Researcher: The target is a PepSY domain-containing protein from Alphaproteobacteria: MRTLFAAAVVAALTLTAAPQAFASGVTLTPETEAAIRTKLTAEGYDVSKIKTEDGLYEAYVRTKDGKKQELFLDQTLTVVRTKTQN

The starting antibody Fv, with heavy (HC) and light (LC) chains each numbered sequentially, is: VH: QVQLVESGGGLIQPGGSLRLSCAASGFTFSSANMSWVRQAPGKGLEWVSVIYTGGSTVYADSVKGRFTISRDNSKNTLYLQMNSLRAEDTAVYYCARAPQSSWYIQYWGQGTLVTVSS VL: QSALTQPPSASGSPGQSVTISCTGTSSFKLSDDGVSWYQQHPGKAPKLMIYELDWRSSGVPDRFSGSKSGNTASLTVSGLQAEDEADYYCSSLDSSKGRVVFGGGTKLTVL

The predicted pose of the binder on its target:
């Protein structure tokens, strides 16, 4: 049972990350993921998921008025680009 | 503004070889993950292969060992070298761009037809 | 043969809602984040409609929506229009192989 859980975790990691190519720029760890969630939740966002893209963190969020957005954050956790779905 | 234009399709006999090309424009090609997807006449979509910005590749089992995906960043061109072609390789081949951290295909070319017929 | 099962056809009248299902086989678990939907008109390349389960691609009307319940993802087209008549494909990641999988497609007919 525990062996199957460990195998499932490894498989999930391979699904969520492009092989090796995304590591440049920022590194997503449990600690940085938690920091980003805390920061964006405090700013009023409902955070769905956090990934990396093109050297940046990529947060999938909803605003207080219900709009879906992708927020791109640098190493300082500053939002440097926003993509909004209407 | 993103454009993907495939070429190199045609009629070939079984066991033959063909190289497809995809000319890309409207984005920084060297920073994109690129894929091939095919569709046999009257059939569904089948993912074929991906090449990442770092050069690593993944293939569908149906083509592994026979097809080779490659890229030339200086020419903004994606390639698919197809060897040992079989009748079941007959399809329209689409050039495709995927996001770096996901696998969905936002941009598709119009496709090039490969017919493998004896 | 696909790990994603779609009904081969669906239909509705103009103004109605239609839902197209996409179910992973018993050995294929859909992820919350990895489902996308493509529309294809005859003779055309596929067009991305929905990515990351329920996010609409740019320019896609809000009458197209995605959802998931258990191991079944759904594309719902509300306010059905004649131009919605097309083939629809779901897609997801096969986590065990790191490969993209497409469903077999659904032909949507507007009556």
């Amino acid at each position: 049972m525990r062996t199957l859980f460990a195998a499932a975790v490894v498989a999930a990691l391979t699904l969520t990350a492009a092989p090796q190519a995304f590591a440049s720029g920022v590194t997503l760890t449990p600690e940085t993921e938690a920091a980003i969630r805390t920061k964006l939740t405090a700013e009023g966002y409902d955070v769905s998921k956090i990934k990396t893209e093109d050297g940046l963190y990529e947060a999938y969020v909803r605003t207080k008025d219900g709009k879906k957005q992708e927020l791109f954050l640098d190493q300082t956790l500053t939002v440097v680009r926003t993509k909004t779905q209407n | 503004q993103v454009q993907l234009v495939e070429s190199g399709g045609g009629l070939i006999q079984p066991g033959g070889s063909l190289r497809l090309s995809c000319a890309a424009s409207g984005f920084t090609f060297s920073s994109a993950n690129m894929s091939w997807v095919r569709q046999a006449p009257g059939k569904g979509l089948e993912w074929v292969s991906v090449i990442y910005t770092g050069g690593s590749t993944v293939y569908a089992d149906s083509v592994k060992g026979r097809f080779t995906i490659s890229r030339d960043n200086s020419k903004n061109t994606l390639y698919l070298q197809m060897n040992s072609l079989r009748a079941e390789d007959t399809a329209v081949y689409y050039c495709a761009r995927a996001p770096q951290s996901s696998w969905y295909i936002q941009y598709w070319g119009q496709g090039t037809l490969v017919t493998v017929s004896s | 043969q696909s790990a994603l099962t779609q009904p081969p056809s669906a239909s509705g009248s103009p103004g109605q809602s239609v839902t197209i299902s996409c179910t992973g086989t018993s050995s294929f678990k859909l992820s919350d984040d990895g489902v996308s939907w493509y529309q294809q008109h005859p003779g055309k390349a596929p067009k991305l409609m929905i990515y990351e389960l329920d996010w609409r691609s740019s320019g896609v009307p809000d009458r197209f929506s995605g959802s998931k319940s258990g191991n079944t993802a759904s594309l719902t087209v509300s306010g059905l229009q004649a131009e919605d008549e097309a083939d629809y494909y779901c897609s997801s990641l096969d986590s065990s192989k790191g490969r993209v999988v497409f469903g077999g497609g659904t032909k949507l007919t507007v009556l």

Modeller: All structures here, and all verdicts on whether an edit helps or harms binding, are computed rather than measured.

Researcher: What does HC S101D do, in CDR-H3?

Modeller: It is predicted to be deleterious. Neither this candidate nor the starting design has a reliable pose, so contacts cannot explain why. The starting design remains the reference.

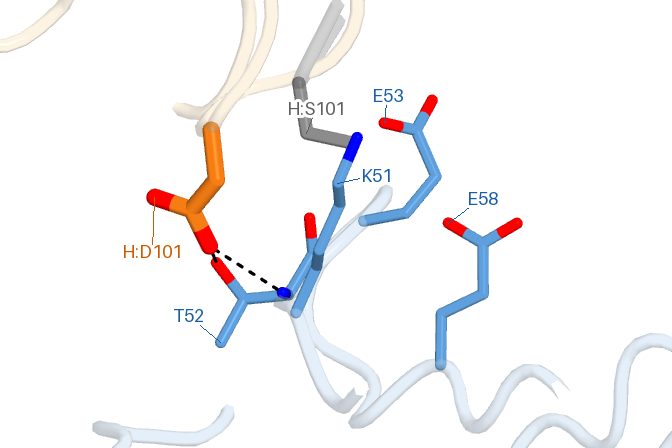
HC S101D near target K51, T52, E53 and E58, with the old side chain gray, the new one orange and target residues blue. In every panel, a dashed line is a polar contact in that particular model; the text counts only contacts that most of the models share.

Researcher: And HC P99R, in the same loop?

Modeller: That is predicted to strengthen binding. A credible pose emerges, with the arginine lying against target E53 and forming salt bridges to E53 and E58. Unlike proline, it offers these acids a polar partner, which probably helps settle the loop. This becomes the reference.

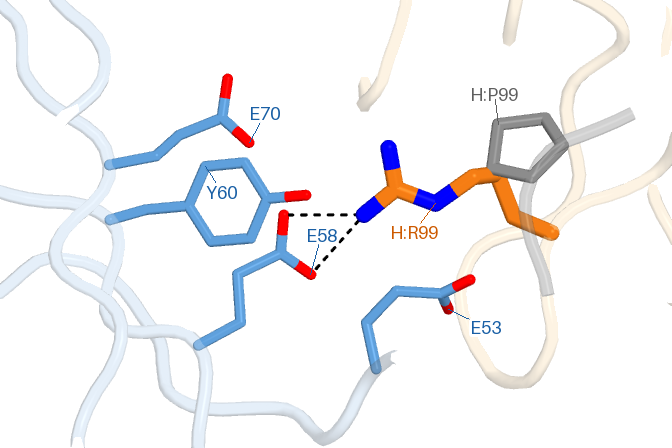
HC P99R with target E53, E58, Y60 and E70.

Researcher: What about its neighbour, HC Q100S?

Modeller: The edit is predicted to be neutral. Serine keeps the backbone hydrogen bond to target E53 and adds another hydrogen bond to that residue, with no evident benefit. The reference keeps glutamine.

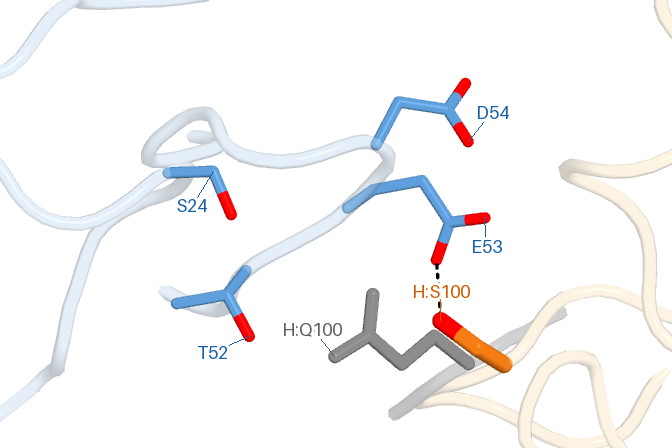
HC Q100S with target S24, T52, E53 and D54.

Researcher: Suppose the arginine becomes histidine, HC R99H?

Modeller: This is predicted to be beneficial. Both salt bridges go, but histidine packs against target K51 as well as E53 and hydrogen-bonds to E58. HC Q100 also gains contact with target T52, and HC Q106 a hydrogen bond to E53. A compact, mostly uncharged ring may fit better between a lysine and two acids. Histidine is carried forward.

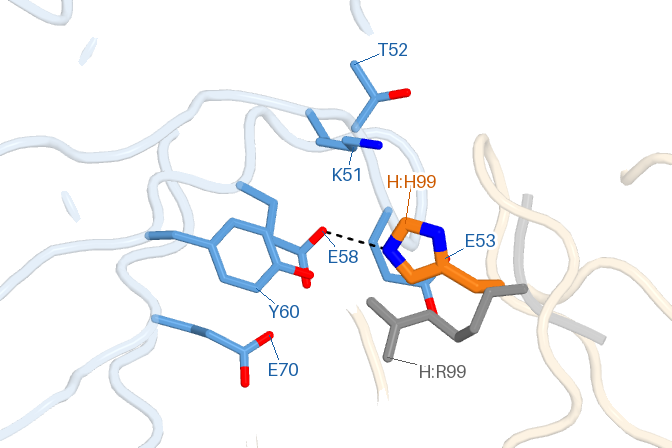
HC R99H with target K51, T52, E53, E58, Y60 and E70.

Researcher: How does HC S101D fare on this background?

Modeller: Here it is predicted to strengthen binding. Serine hydrogen-bonds to the backbone of target T52. Aspartate keeps that bond, adds another to T52 and packs against K51 and T52, while HC Q100 gains its own hydrogen bond to T52. Given the earlier setback, the benefit seems to depend on position 99 first seating the loop along this strand. The reference now includes D101.

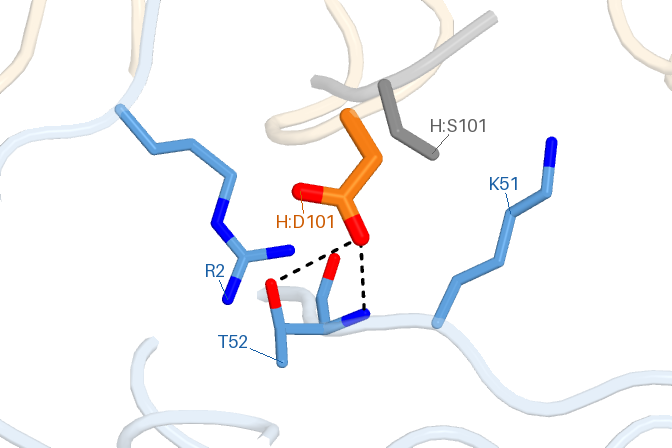
HC S101D with target R2, K51 and T52.

Researcher: With that aspartate in place, what does HC Q100S do?

Modeller: Predicted binding is essentially unchanged. Serine makes two hydrogen bonds to target E53, one through the backbone, but gives up glutamine's packing and its bond to T52. HC D101 also stops packing against T52. The exchange apparently evens out, and Q100 stays.

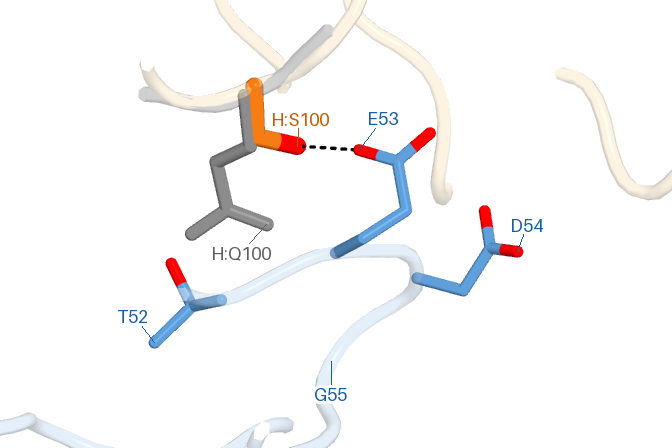
HC Q100S with target T52, E53, D54 and G55.

Researcher: What about HC R97H/LC R56G, in CDR-H3 and CDR-L2?

Modeller: The pair is predicted to weaken binding severely. HC R97 forms salt bridges with target E53 and D54, which histidine only grazes. LC R56 rests against target Q85 and makes a backbone hydrogen bond to it, whereas glycine hardly reaches it. LC D54 also loses its salt bridge to target K68, although LC W55 gains contact with Q85. Either edit, or both, could be responsible, and the reference keeps both arginines.

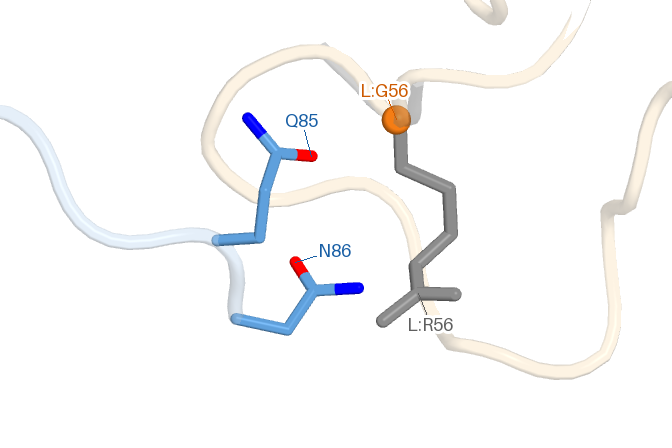
LC R56G, one of the paired edits, with target Q85 and N86.

Researcher: And LC D33F, in CDR-L1?

Modeller: It is predicted to be deleterious. The aspartate packs against target K49 and forms salt bridges with K49 and K51, while phenylalanine finds no lasting contact. These lysines appear to need a charged partner that an aromatic ring cannot replace. D33 is retained.

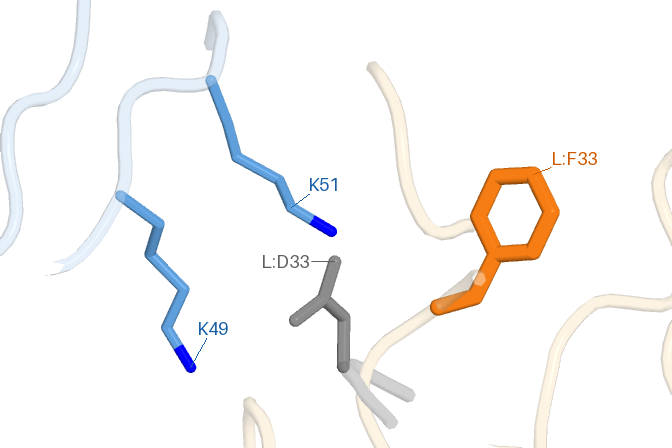
LC D33F with target K49 and K51.

Researcher: How about HC S31I/LC G34E, in CDR-H1 and CDR-L1?

Modeller: Together they are predicted to be beneficial. Isoleucine sits against target D54, as serine does. Glutamate adds a salt bridge to target K51 where glycine has no stable contact. That bridge is a plausible contributor, but neither edit is assessed alone, so the credit cannot be divided. Both enter the reference.

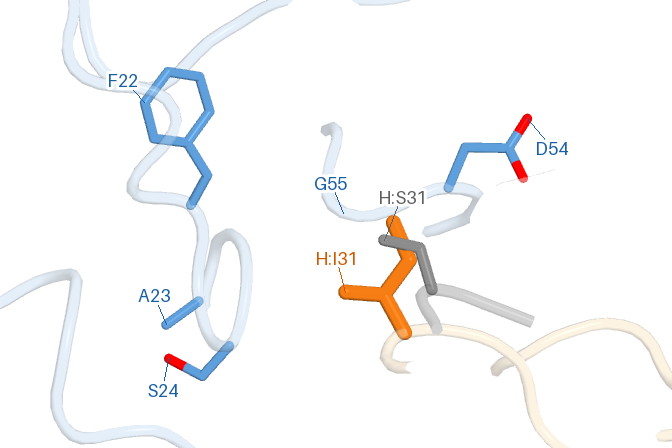
HC S31I, one of the paired edits, with target F22, A23, S24, D54 and G55.

Researcher: What happens with HC S102D, in CDR-H3?

Modeller: It is predicted to weaken binding sharply. Serine's hydrogen bond to target K51 becomes a salt bridge, but LC D33 and LC E34 both lose theirs to that lysine. LC E52 also loses its backbone hydrogen bond to target K49, while LC D62 gains contact with target N86. The extra acid probably competes for K51 and repels the acids already around it. Serine stays.

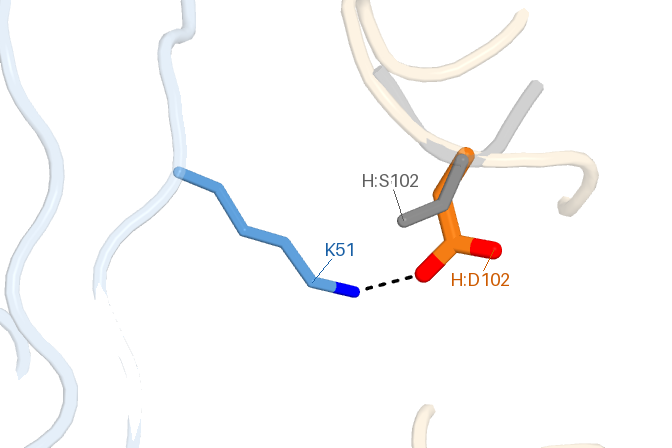
HC S102D with target K51.

Researcher: Does HC Q100S behave differently in the current reference?

Modeller: Again it is predicted to be neutral. Serine trades glutamine's packing and its bond to target T52 for an extra hydrogen bond to E53, and LC E52 loses its backbone bond to target K49. The backbone bond from position 100 to E53 survives in every version, suggesting that it matters more than the choice between these side chains. The reference is unchanged.

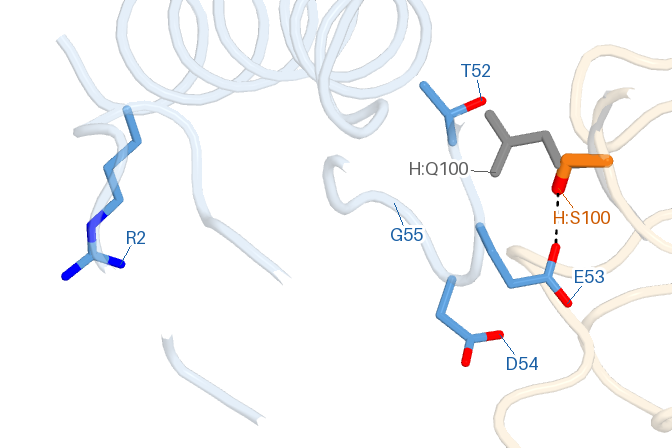
HC Q100S with target R2, T52, E53, D54 and G55.

Researcher: What about the framework edit LC Y51G?

Modeller: That is predicted to be strongly deleterious. Tyrosine lies against target E70 and hydrogen-bonds to it. With glycine those contacts vanish, the pose moves, and LC D33 loses its salt bridge to target K51. The tyrosine seems to help orient the binder despite lying outside the CDRs, and it is kept.

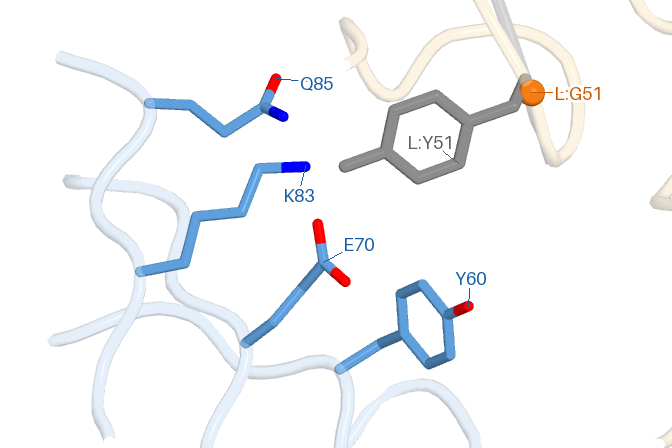
LC Y51G with target Y60, E70, K83 and Q85.

Researcher: And HC Y104W, in CDR-H3?

Modeller: The larger ring is predicted to be neutral. Either residue only brushes target Y60, so the added surface seems to go unused. HC Q106 loses its hydrogen bond to target E53 at no clear cost. The reference keeps tyrosine.

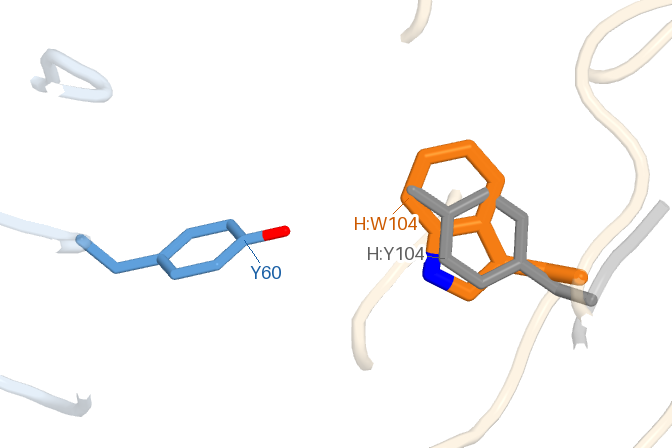
HC Y104W with target Y60.

Researcher: What does LC G98I do, in CDR-L3?

Modeller: It is predicted to leave binding about the same, although the pose shifts. Glycine has no persistent contact, and isoleucine makes only a glancing one with target V10, probably too little to matter. The edit is not adopted.

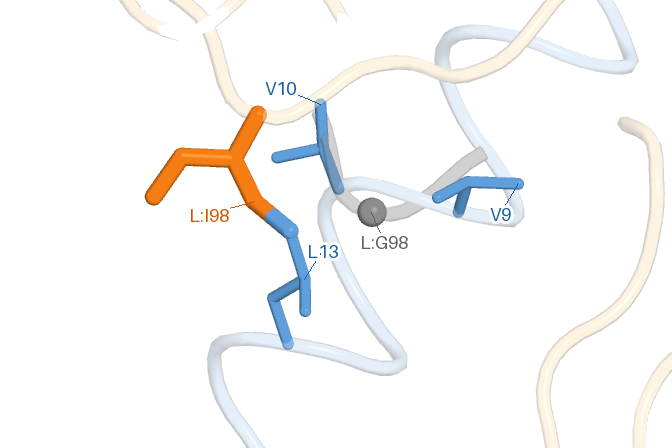
LC G98I with target V9, V10 and L13, the old binder laid onto the new pose.

Researcher: How about LC S58E, in CDR-L2?

Modeller: This edit is predicted to be neutral. Neither serine nor glutamate engages the target consistently, so the added charge has no steady partner. The reference stands.

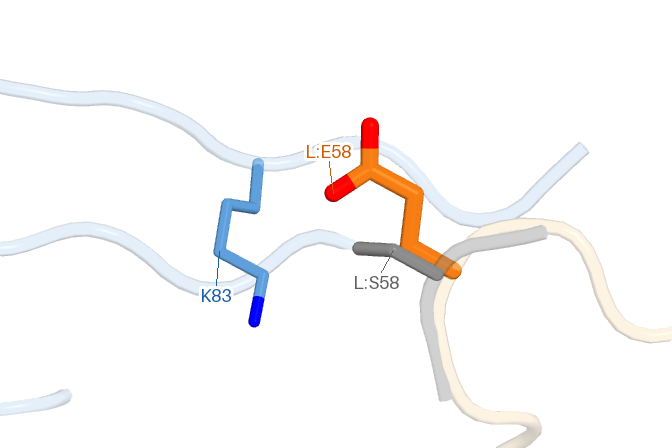
LC S58E with target K83.

Researcher: And LC W55Q, in the same loop?

Modeller: It is predicted to weaken binding greatly. Tryptophan spreads across target Y60, K68, Q69 and E70, and with glutamine there is no longer a trustworthy pose. The broad, rigid ring probably anchors the binder on these strands in a way that a flexible polar side chain cannot. W55 stays.

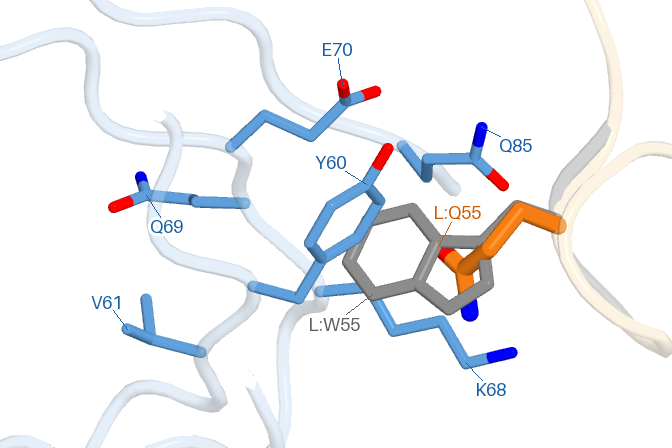
LC W55Q laid onto the earlier design's pose, with target Y60, V61, K68, Q69, E70 and Q85.

Researcher: Which design comes out best overall?

Modeller: The one carrying HC S31I/P99H/S101D and LC G34E. It is predicted to bind far more strongly than the start, though its modelled interface is only moderately certain. Its sequence is: VH: QVQLVESGGGLIQPGGSLRLSCAASGFTFSIANMSWVRQAPGKGLEWVSVIYTGGSTVYADSVKGRFTISRDNSKNTLYLQMNSLRAEDTAVYYCARAHQDSWYIQYWGQGTLVTVSS VL: QSALTQPPSASGSPGQSVTISCTGTSSFKLSDDEVSWYQQHPGKAPKLMIYELDWRSSGVPDRFSGSKSGNTASLTVSGLQAEDEADYYCSSLDSSKGRVVFGGGTKLTVL

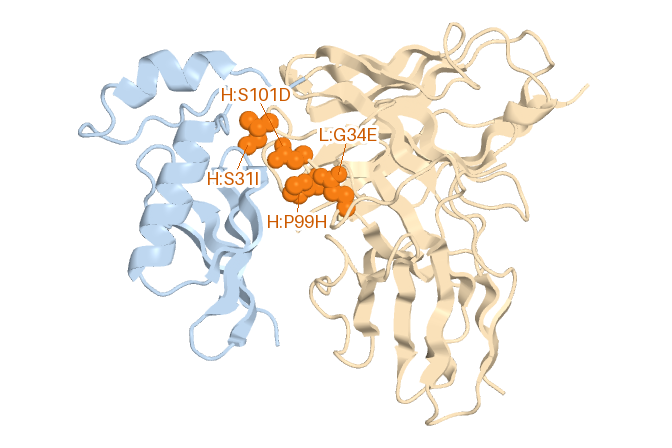
The final complex, with the target pale blue, the binder pale orange and side chains that differ from the start as orange spheres.

Researcher: So what does this target want from a binder?

Modeller: The predictions favor matching charges at each end of the target stretch from K49 to D54. Its lysines, K49 and K51, take acids at LC 33, 34 and 52, with a neutral serine at HC 102. Its acids, E53 and D54, pair with arginine at HC 97. Between them, histidine is preferred at HC 99, aspartate helps at HC 101 once the loop is seated, and HC 100 accepts glutamine or serine.

On the neighbouring strands, the predictions favor tryptophan at LC 55 and tyrosine at LC 51, with LC D54 pairing with target K68 and LC R56 meeting target Q85. They argue against stripping those aromatic rings, removing the two arginines together, replacing the acid at LC 33 with a hydrophobic ring, or crowding target K51 with another acid at HC 102. Extra bulk or charge at positions that scarcely reach the target brings no predicted gain.